Reading the interface of a CheY minibinder

The starting design is a 64-residue minibinder that rests a helix, a strand and its tail against the chemotaxis protein CheY from Microbacterium.

Target sequence: MTGAPTSLRLAWARVPDGGARRSVAWALIRDLVPGAVLSNPCARCGGDHGPVRIAGAEFEASVAYAGDHAVVATVSRTEASAIGIDAELVDDPQRDAAGLAGVLGDRPADVRAWTRVEAALKADGRGLRIDPALVDVVGSAASWTARVPGRVGDLAGVDLDGPRGVVLSAAFAIASS

Starting design: GWTVTLTPAPNGRLTVTLTPDDADDDDDDDRRWVFTVKGANATPEERAQIKEFAYELADRFEDQ

Here is the predicted structure of the unmutated complex.
Amino acid sequence: MTGAPTSLRLAWARVPDGGARRSVAWALIRDLVPGAVLSNPCARCGGDHGPVRIAGAEFEASVAYAGDHAVVATVSRTEASAIGIDAELVDDPQRDAAGLAGVLGDRPADVRAWTRVEAALKADGRGLRIDPALVDVVGSAASWTARVPGRVGDLAGVDLDGPRGVVLSAAFAIASS
Amino acid sequence: GWTVTLTPAPNGRLTVTLTPDDADDDDDDDRRWVFTVKGANATPEERAQIKEFAYELADRFEDQ
């Protein structure tokens, strides 16, 4: 097995100028999971700006945005209890000027390495309460694992092909079998 | 929202701390988000760029 759950499905679309990126992402999720009822309550305040949730179907979803693209992934809950995807522009001057140097400790923090760690933290679900530098990623593009502090069990991960100019990775909490 | 602070860290780094604006509960080291960057010698303009990156990063985890 190359590491990805067999039920993994991806979709992406351009967000029109002036369009709502969440509307685009949620339309893509409904295309992949007919009957999905979507919400995104924030765990801190209850407002509609948190991670996406699916009711009415036994799937998990994750959404990422890069440039003018919305990217979504879905996976059956029989295969994974959580999914996280991350999407990054290959060329992003704001990121390059501000942020990646040192975010993974002494490890090189190239765009792919960062994308894997972000995907893992999204699947883990605790956000940046976990310092990205403490996430240990081992493996190859087709099959990597992430060890996250305080988590029982590793996350499984894969690198994926996304829209042109976008680096994409996904991580999963694999359901036991 | 978030309040972002930058504090010095070892080895030429800054710790970037994101603290939720919900002041009533207080207590919550476990509600703060954190990461590090290289930038102990960052100018005020570079520090502002780091803060903007922190806000965008929080958005990546939340606004889906």

The binder's helix lays Phe53, Leu57 and Phe61 across target Gly99, Trp114 and Leu128, while its Arg60 pairs with target Glu88 and Glu118. Its third strand adds Trp33 and Phe35 beside target Leu128. All structures and binding changes here come from a model's predictions, and none is measured. Each round mutates the working design, the best so far, and only improvements carry forward.

Problem 1. Q49G, E56N and R60K alter the helix, where Gln49 grazes target Ala97 and Ala98, Glu56 grazes target Gln94, and Arg60 holds its glutamate partners. What happens?

Solution. The variant is predicted to bind far more tightly and becomes the working design. Lys60 forms salt bridges with target Asp86 as well as Glu88 and Glu118. Lysine's compact charged tip may suit this acidic cluster, though no mutation is tested alone.

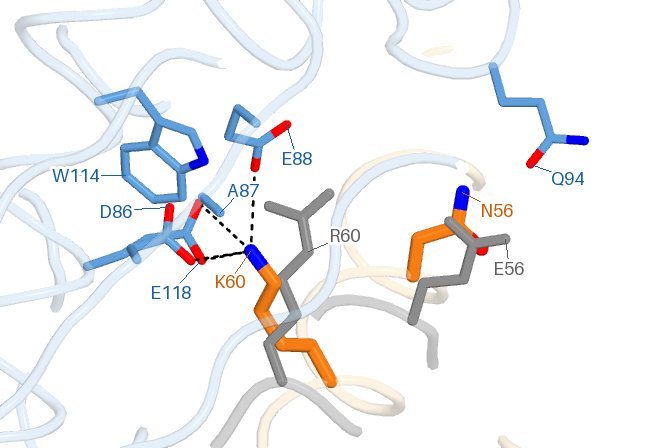
R60K and E56N, with old side chains gray and new ones orange, appear beside target Asp86, Glu88, Gln94 and Glu118 in blue. Dashes in these pictures mark polar contacts in a single prediction; the discussion ignores those that don't recur across predictions.

Problem 2. Helix residue Ala54 has no consistent target contact. What does A54Y do?

Solution. It is computed to be strongly unfavorable. Tyr54 hydrogen bonds to target Gly99's backbone and touches Val103, but binder Phe35 and Thr36 lose target Asp131. The bulky ring may wedge the strand away.

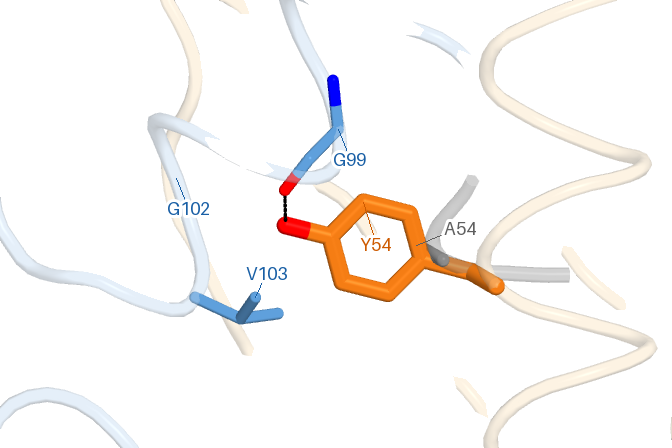
A54Y beside target Gly99, Gly102 and Val103.

Problem 3. Thr36, on the third strand, hydrogen bonds to target Asp131. How does T36R fare?

Solution. The mutation is predicted to be very harmful. Arg36 only brushes target Gly102 and forms no salt bridge with Asp131. Threonine's short hydrogen-bonding geometry probably matters more here than an opposite charge.

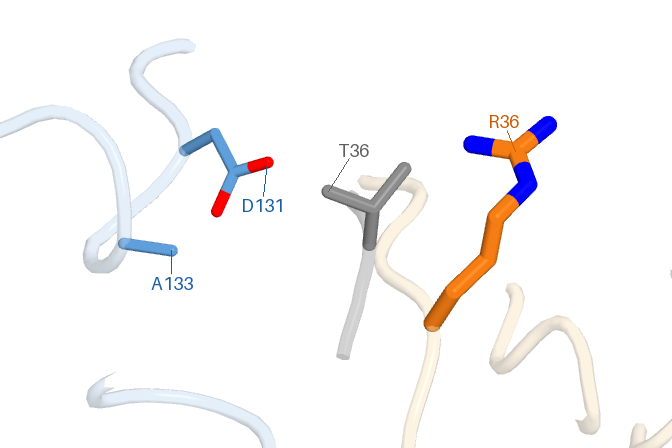
T36R with target Asp131 and Ala133.

Problem 4. Strand residue Trp33 touches target Arg44 and Leu128, Val37 on the same strand meets target Gly102 and Val103, and helix residue Glu46 meets target Ala98. What follows from W33L, V37A and E46R?

Solution. Predicted binding is much weaker. The binder moves, with Leu33 against target Leu128 and Arg129, Ala37 scarcely engaged and Arg46 detached. Lost packing may be responsible, but the blame cannot be divided.

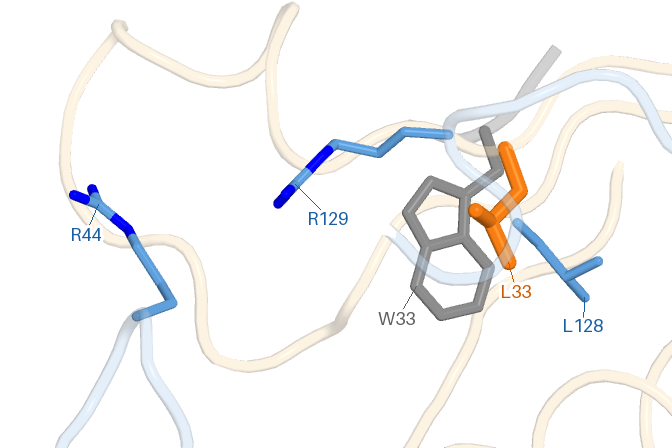
W33L near target Arg44, Leu128 and Arg129.

Problem 5. Helix residue Phe61 lies against target Leu121, Lys122, Gly127 and Leu128. What comes of F61V?

Solution. This is computed to be highly unfavorable. Val61 retains only target Gly127, suggesting that valine is too short to cover the ring's patch.

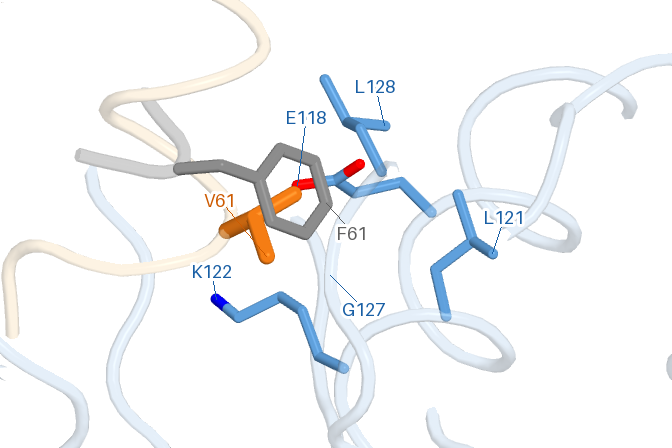
F61V among target Leu121, Lys122, Gly127 and Leu128.

Problem 6. Ala58, in the helix, lightly brushes target Leu128. How does A58V compare?

Solution. The variant is predicted to bind far more weakly. Val58 has no lasting target contact, and the binder's strand loses contacts with target Asp131. Branched valine may suit the helix poorly, though the contacts leave the cause unclear.

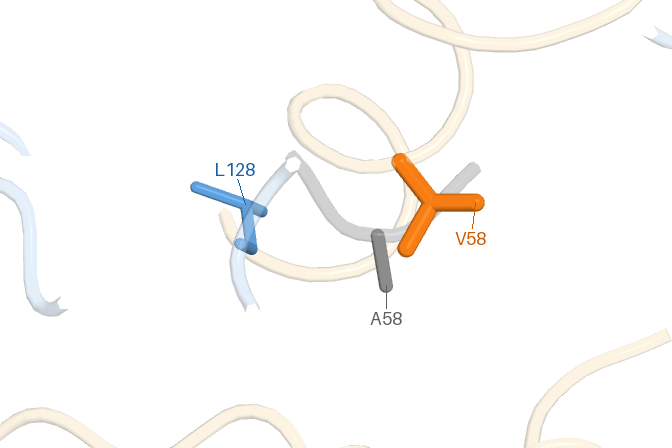
A58V with target Leu128.

Problem 7. Loop residue Arg31 hydrogen bonds through its backbone to target Arg44, despite their like charges. Binder Thr36 holds target Asp131, and binder Ala54 has no regular partner. What do R31A, T36S and A54Y do?

Solution. Together they are predicted to be harmful. The binder repositions, Ala31 and Ser36 lose those bonds, and Tyr54 again meets target Gly99 and Val103. Round 2 makes the tyrosine a suspect, but the lost bonds may contribute.

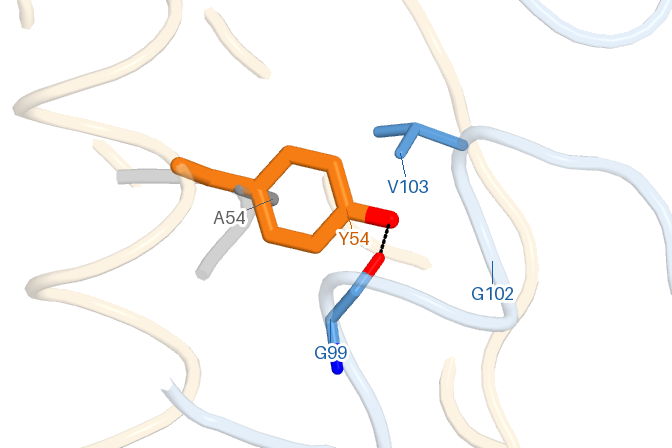
A54Y with target Gly99, Gly102 and Val103.

Problem 8. Along the helix, Phe53 touches target Arg95, Gly99, Leu100, Val103 and Trp114; Lys60 holds the acidic cluster; and Glu62 engages target Arg44 and His49. What about F53L, K60S and E62L?

Solution. The set is computed to be very unfavorable. In an altered pose, Leu53 keeps only target Leu100, Ser60 makes no salt bridges, and Leu62 bonds to target Gly50 through the backbone. Losses of both packing and charge pairing probably count.

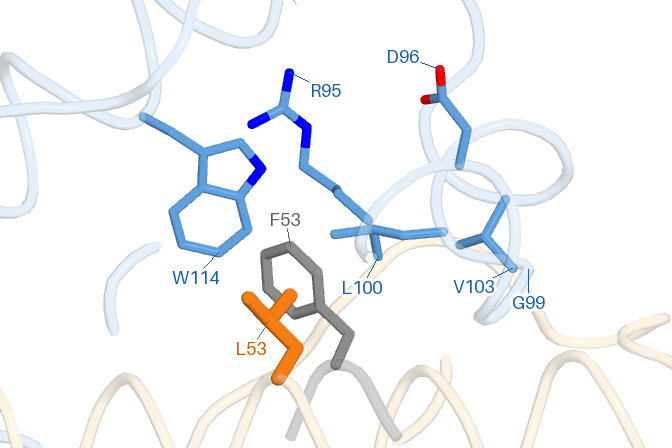
F53L among target Arg95, Gly99, Leu100, Val103 and Trp114.

Problem 9. Helix residue Leu57 rests against target Trp114 and Leu128. What is the effect of L57D?

Solution. Much weaker binding is predicted. Asp57 still touches target Trp114 but sits near Glu118. Burying a carboxylate beside another negative charge is likely costly.

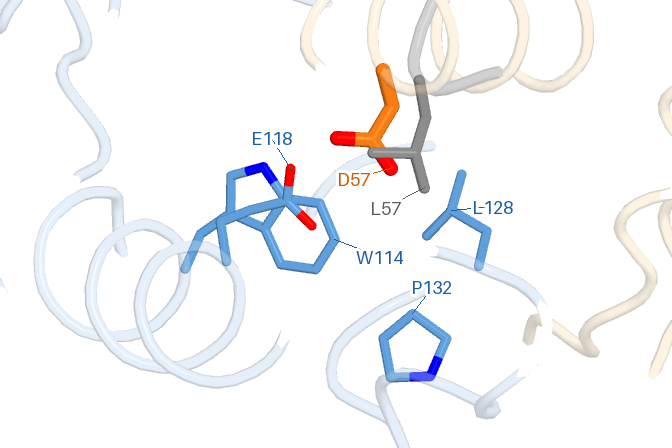
L57D near target Trp114, Glu118 and Leu128.

Problem 10. Binder Phe53 spans the pocket from target Arg95 to Trp114. What does F53L do alone?

Solution. By itself it is predicted to be very harmful. Leu53 reaches only target Leu100, so being hydrophobic seems insufficient without the ring's breadth.

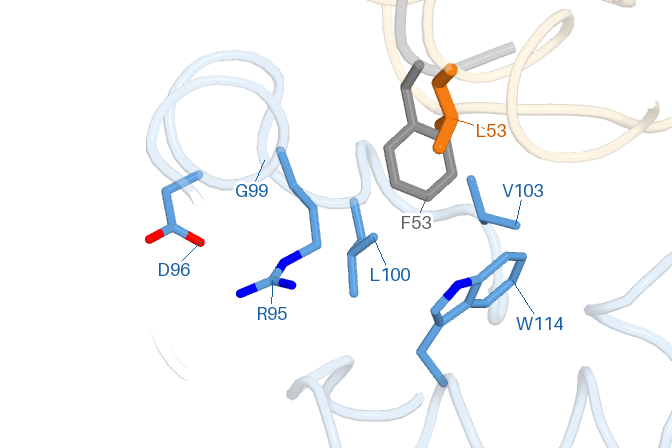
F53L with target Arg95, Gly99, Leu100, Val103 and Trp114.

Problem 11. Strand residue Lys38 bonds backbone to backbone with target Gly102, touches Gly105 and pairs with Asp106. How does K38S fare?

Solution. It is computed to be unfavorable. Ser38 preserves the backbone bond but loses the other contacts, which suggests that lysine's reach and charge contribute.

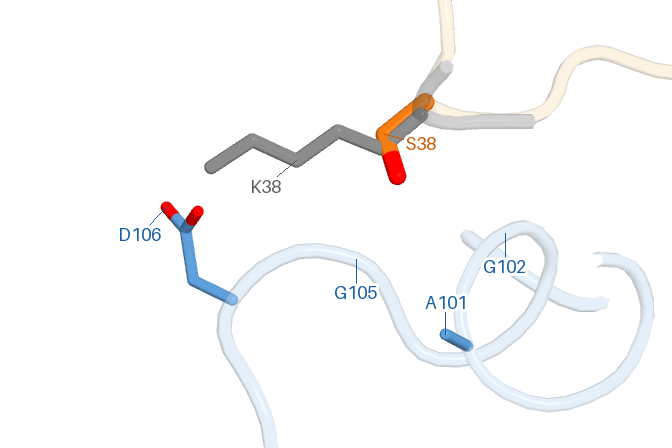
K38S beside target Gly102, Gly105 and Asp106.

Problem 12. Binder Lys60 pairs with target Asp86, Glu88 and Glu118. What follows from K60I?

Solution. The design is predicted to bind far more weakly. Ile60 still touches target Glu118, but the salt bridges vanish and the binder moves. The cluster appears to need a positive partner.

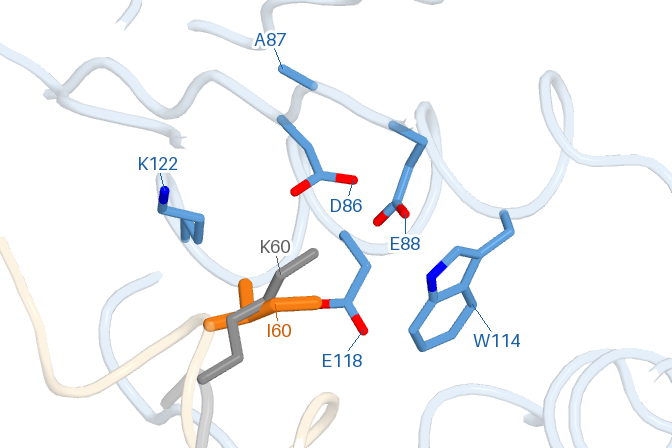
K60I with target Asp86, Glu88 and Glu118.

Problem 13. Binder Phe35 touches target Asp131 and Pro132, while binder Phe53 and Phe61 cover the patches around target Leu100 and Leu121. What do F35A, F53W and F61I do?

Solution. The combination is computed to be strongly unfavorable. The binder cannot be placed reliably, so no new contacts can be read. Resizing all these side chains may spoil the fit, but none can be singled out.

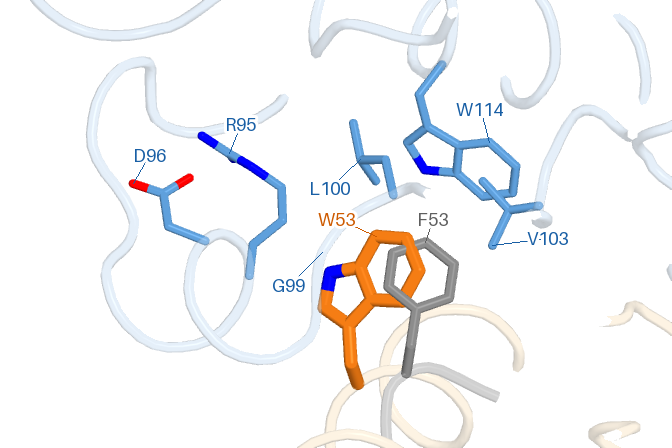
F53W with target Arg95, Leu100, Val103 and Trp114.

Problem 14. Binder Arg31 meets target Arg44, binder Glu46 meets Ala98, and binder Leu57 meets Trp114 and Leu128. How do R31K, E46M and L57F compare?

Solution. They are predicted to be very harmful together. Lys31 and Met46 disengage, while Phe57 adds target Glu118 and Pro132. The binder settles differently and Thr36 loses target Asp131, perhaps because the larger ring crowds the strand, though its effect is not isolated.

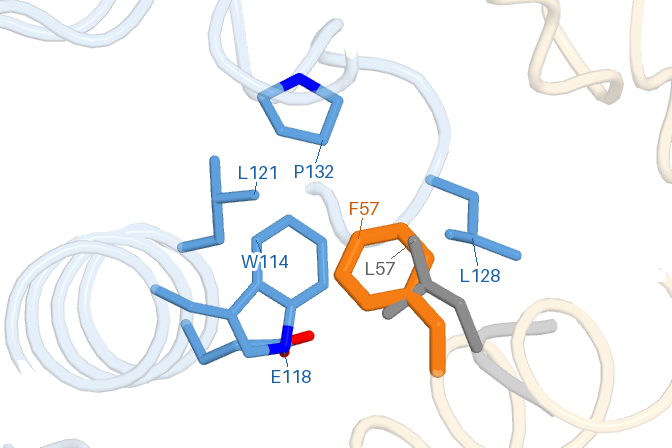
L57F among target Trp114, Glu118, Leu128 and Pro132.

Problem 15. Binder Trp33 touches target Arg44 and Leu128, binder Gly49 grazes Asp96, and tail residue Gln64 bonds to target His49's backbone and touches Pro51. What comes of W33F, G49E and Q64L?

Solution. Predicted binding weakens greatly. No trustworthy placement emerges, so contacts cannot explain the result or identify the mutation responsible.

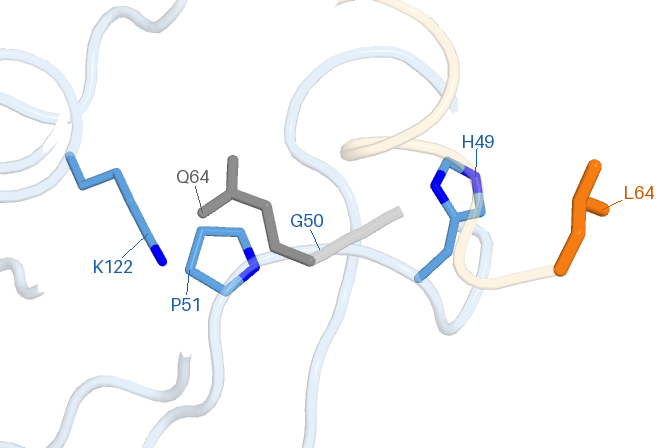
Q64L, laid onto the earlier design's pose, near target His49, Gly50 and Pro51.

Problem 16. Binder Arg31 and Trp33 share target Arg44, Trp33 also touches target Leu128, and binder Thr36 bonds to Asp131. What happens with R31D, W33M and T36S?

Solution. The result is computed to be unfavorable. With the binder displaced, Asp31 touches target Arg44 without a salt bridge, and Met33 meets target Leu128 and Pro132. Ser36 again misses target Asp131, hinting that a hydroxyl alone may not replace threonine, although serine is never tested separately.

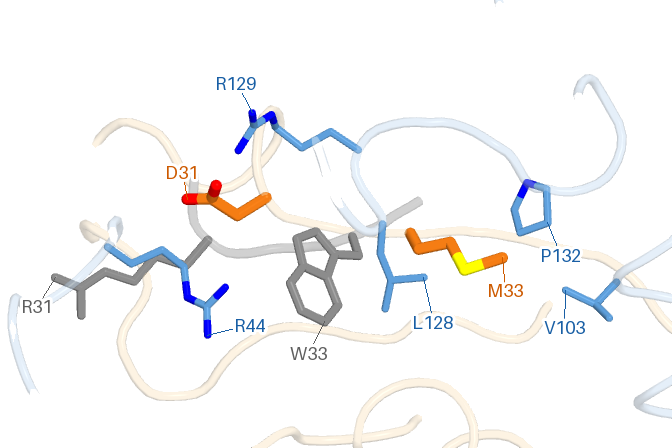
W33M and R31D with target Arg44, Leu128 and Pro132.

Problem 17. Helix residue Gly49 just skims target Asp96. What does G49R do?

Solution. It is predicted to be harmful. Arg49 finds no stable partner, and binder Lys38 loses target Gly102 and Gly105. A long side chain may disturb the close approach here, but the evidence is indirect.

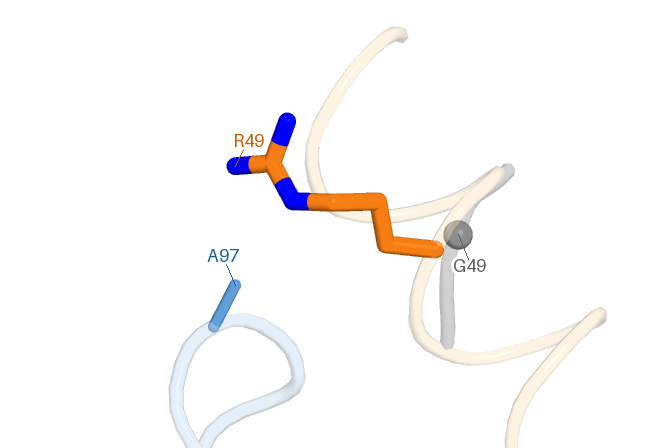
G49R near target Ala97, with the old binder laid onto the new pose.

Problem 18. Strand residue Trp33 lies against target Arg44 and Leu128. What does W33L do alone?

Solution. The mutation is predicted to be helpful and joins the working design. Leu33 keeps target Leu128 and releases Arg44, with little change elsewhere. Leucine may fit more easily, though no new contact explains the gain. The loss in round 4 therefore probably involves V37A, E46R or both.

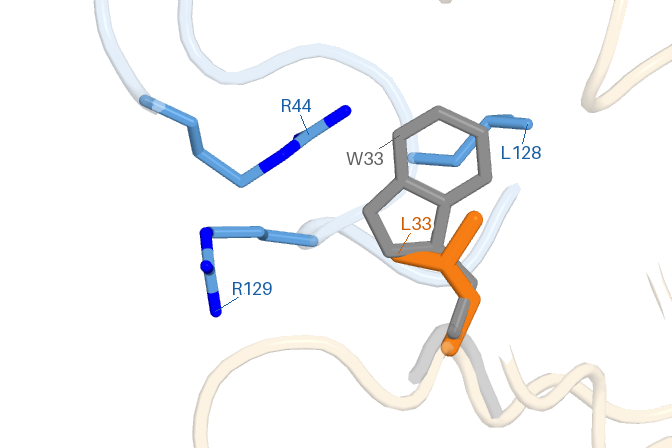
W33L beside target Arg44, Leu128 and Arg129.

The best design overall carries W33L, Q49G, E56N and R60K. Its interface is modelled with confidence, and it is predicted to bind far more tightly than the start.

Final design: GWTVTLTPAPNGRLTVTLTPDDADDDDDDDRRLVFTVKGANATPEERAGIKEFAYNLADKFEDQ

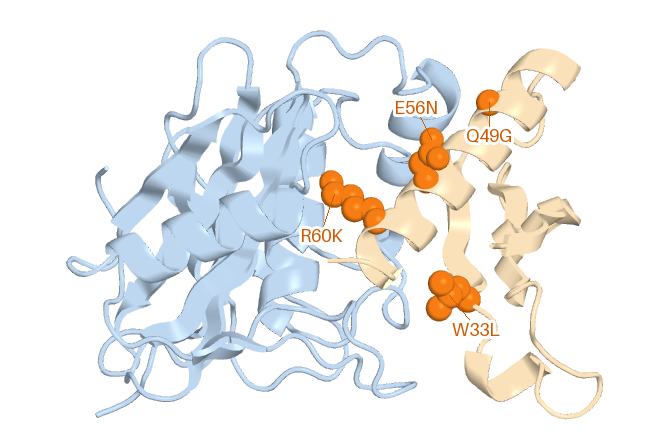
The final complex, with the target pale blue, the binder pale orange and side chains that differ from the start as orange spheres.

For this target, the predictions favor a binder helix with closely fitted hydrophobic side chains: Phe53 against target Leu100, Val103 and Trp114, Leu57 against target Trp114 and Leu128, and Phe61 over target Leu121 and Leu128. Beside them they favor a positive charge at position 60, with lysine reaching target Asp86, Glu88 and Glu118.

On the binder's strand, they favor leucine over tryptophan at 33, Thr36 for hydrogen bonds to target Asp131, and Lys38 for target Asp106. Binder Phe35, Val37 and Glu62 also contact the target, though they are only mutated alongside other residues. The predictions argue against shrinking the helix's rings, putting an acid at 57, removing the charge at 60, or enlarging Gly49, Ala54 or Ala58. As tyrosine at 54 shows, a side chain can gain contacts of its own while the modelled interface as a whole gets worse.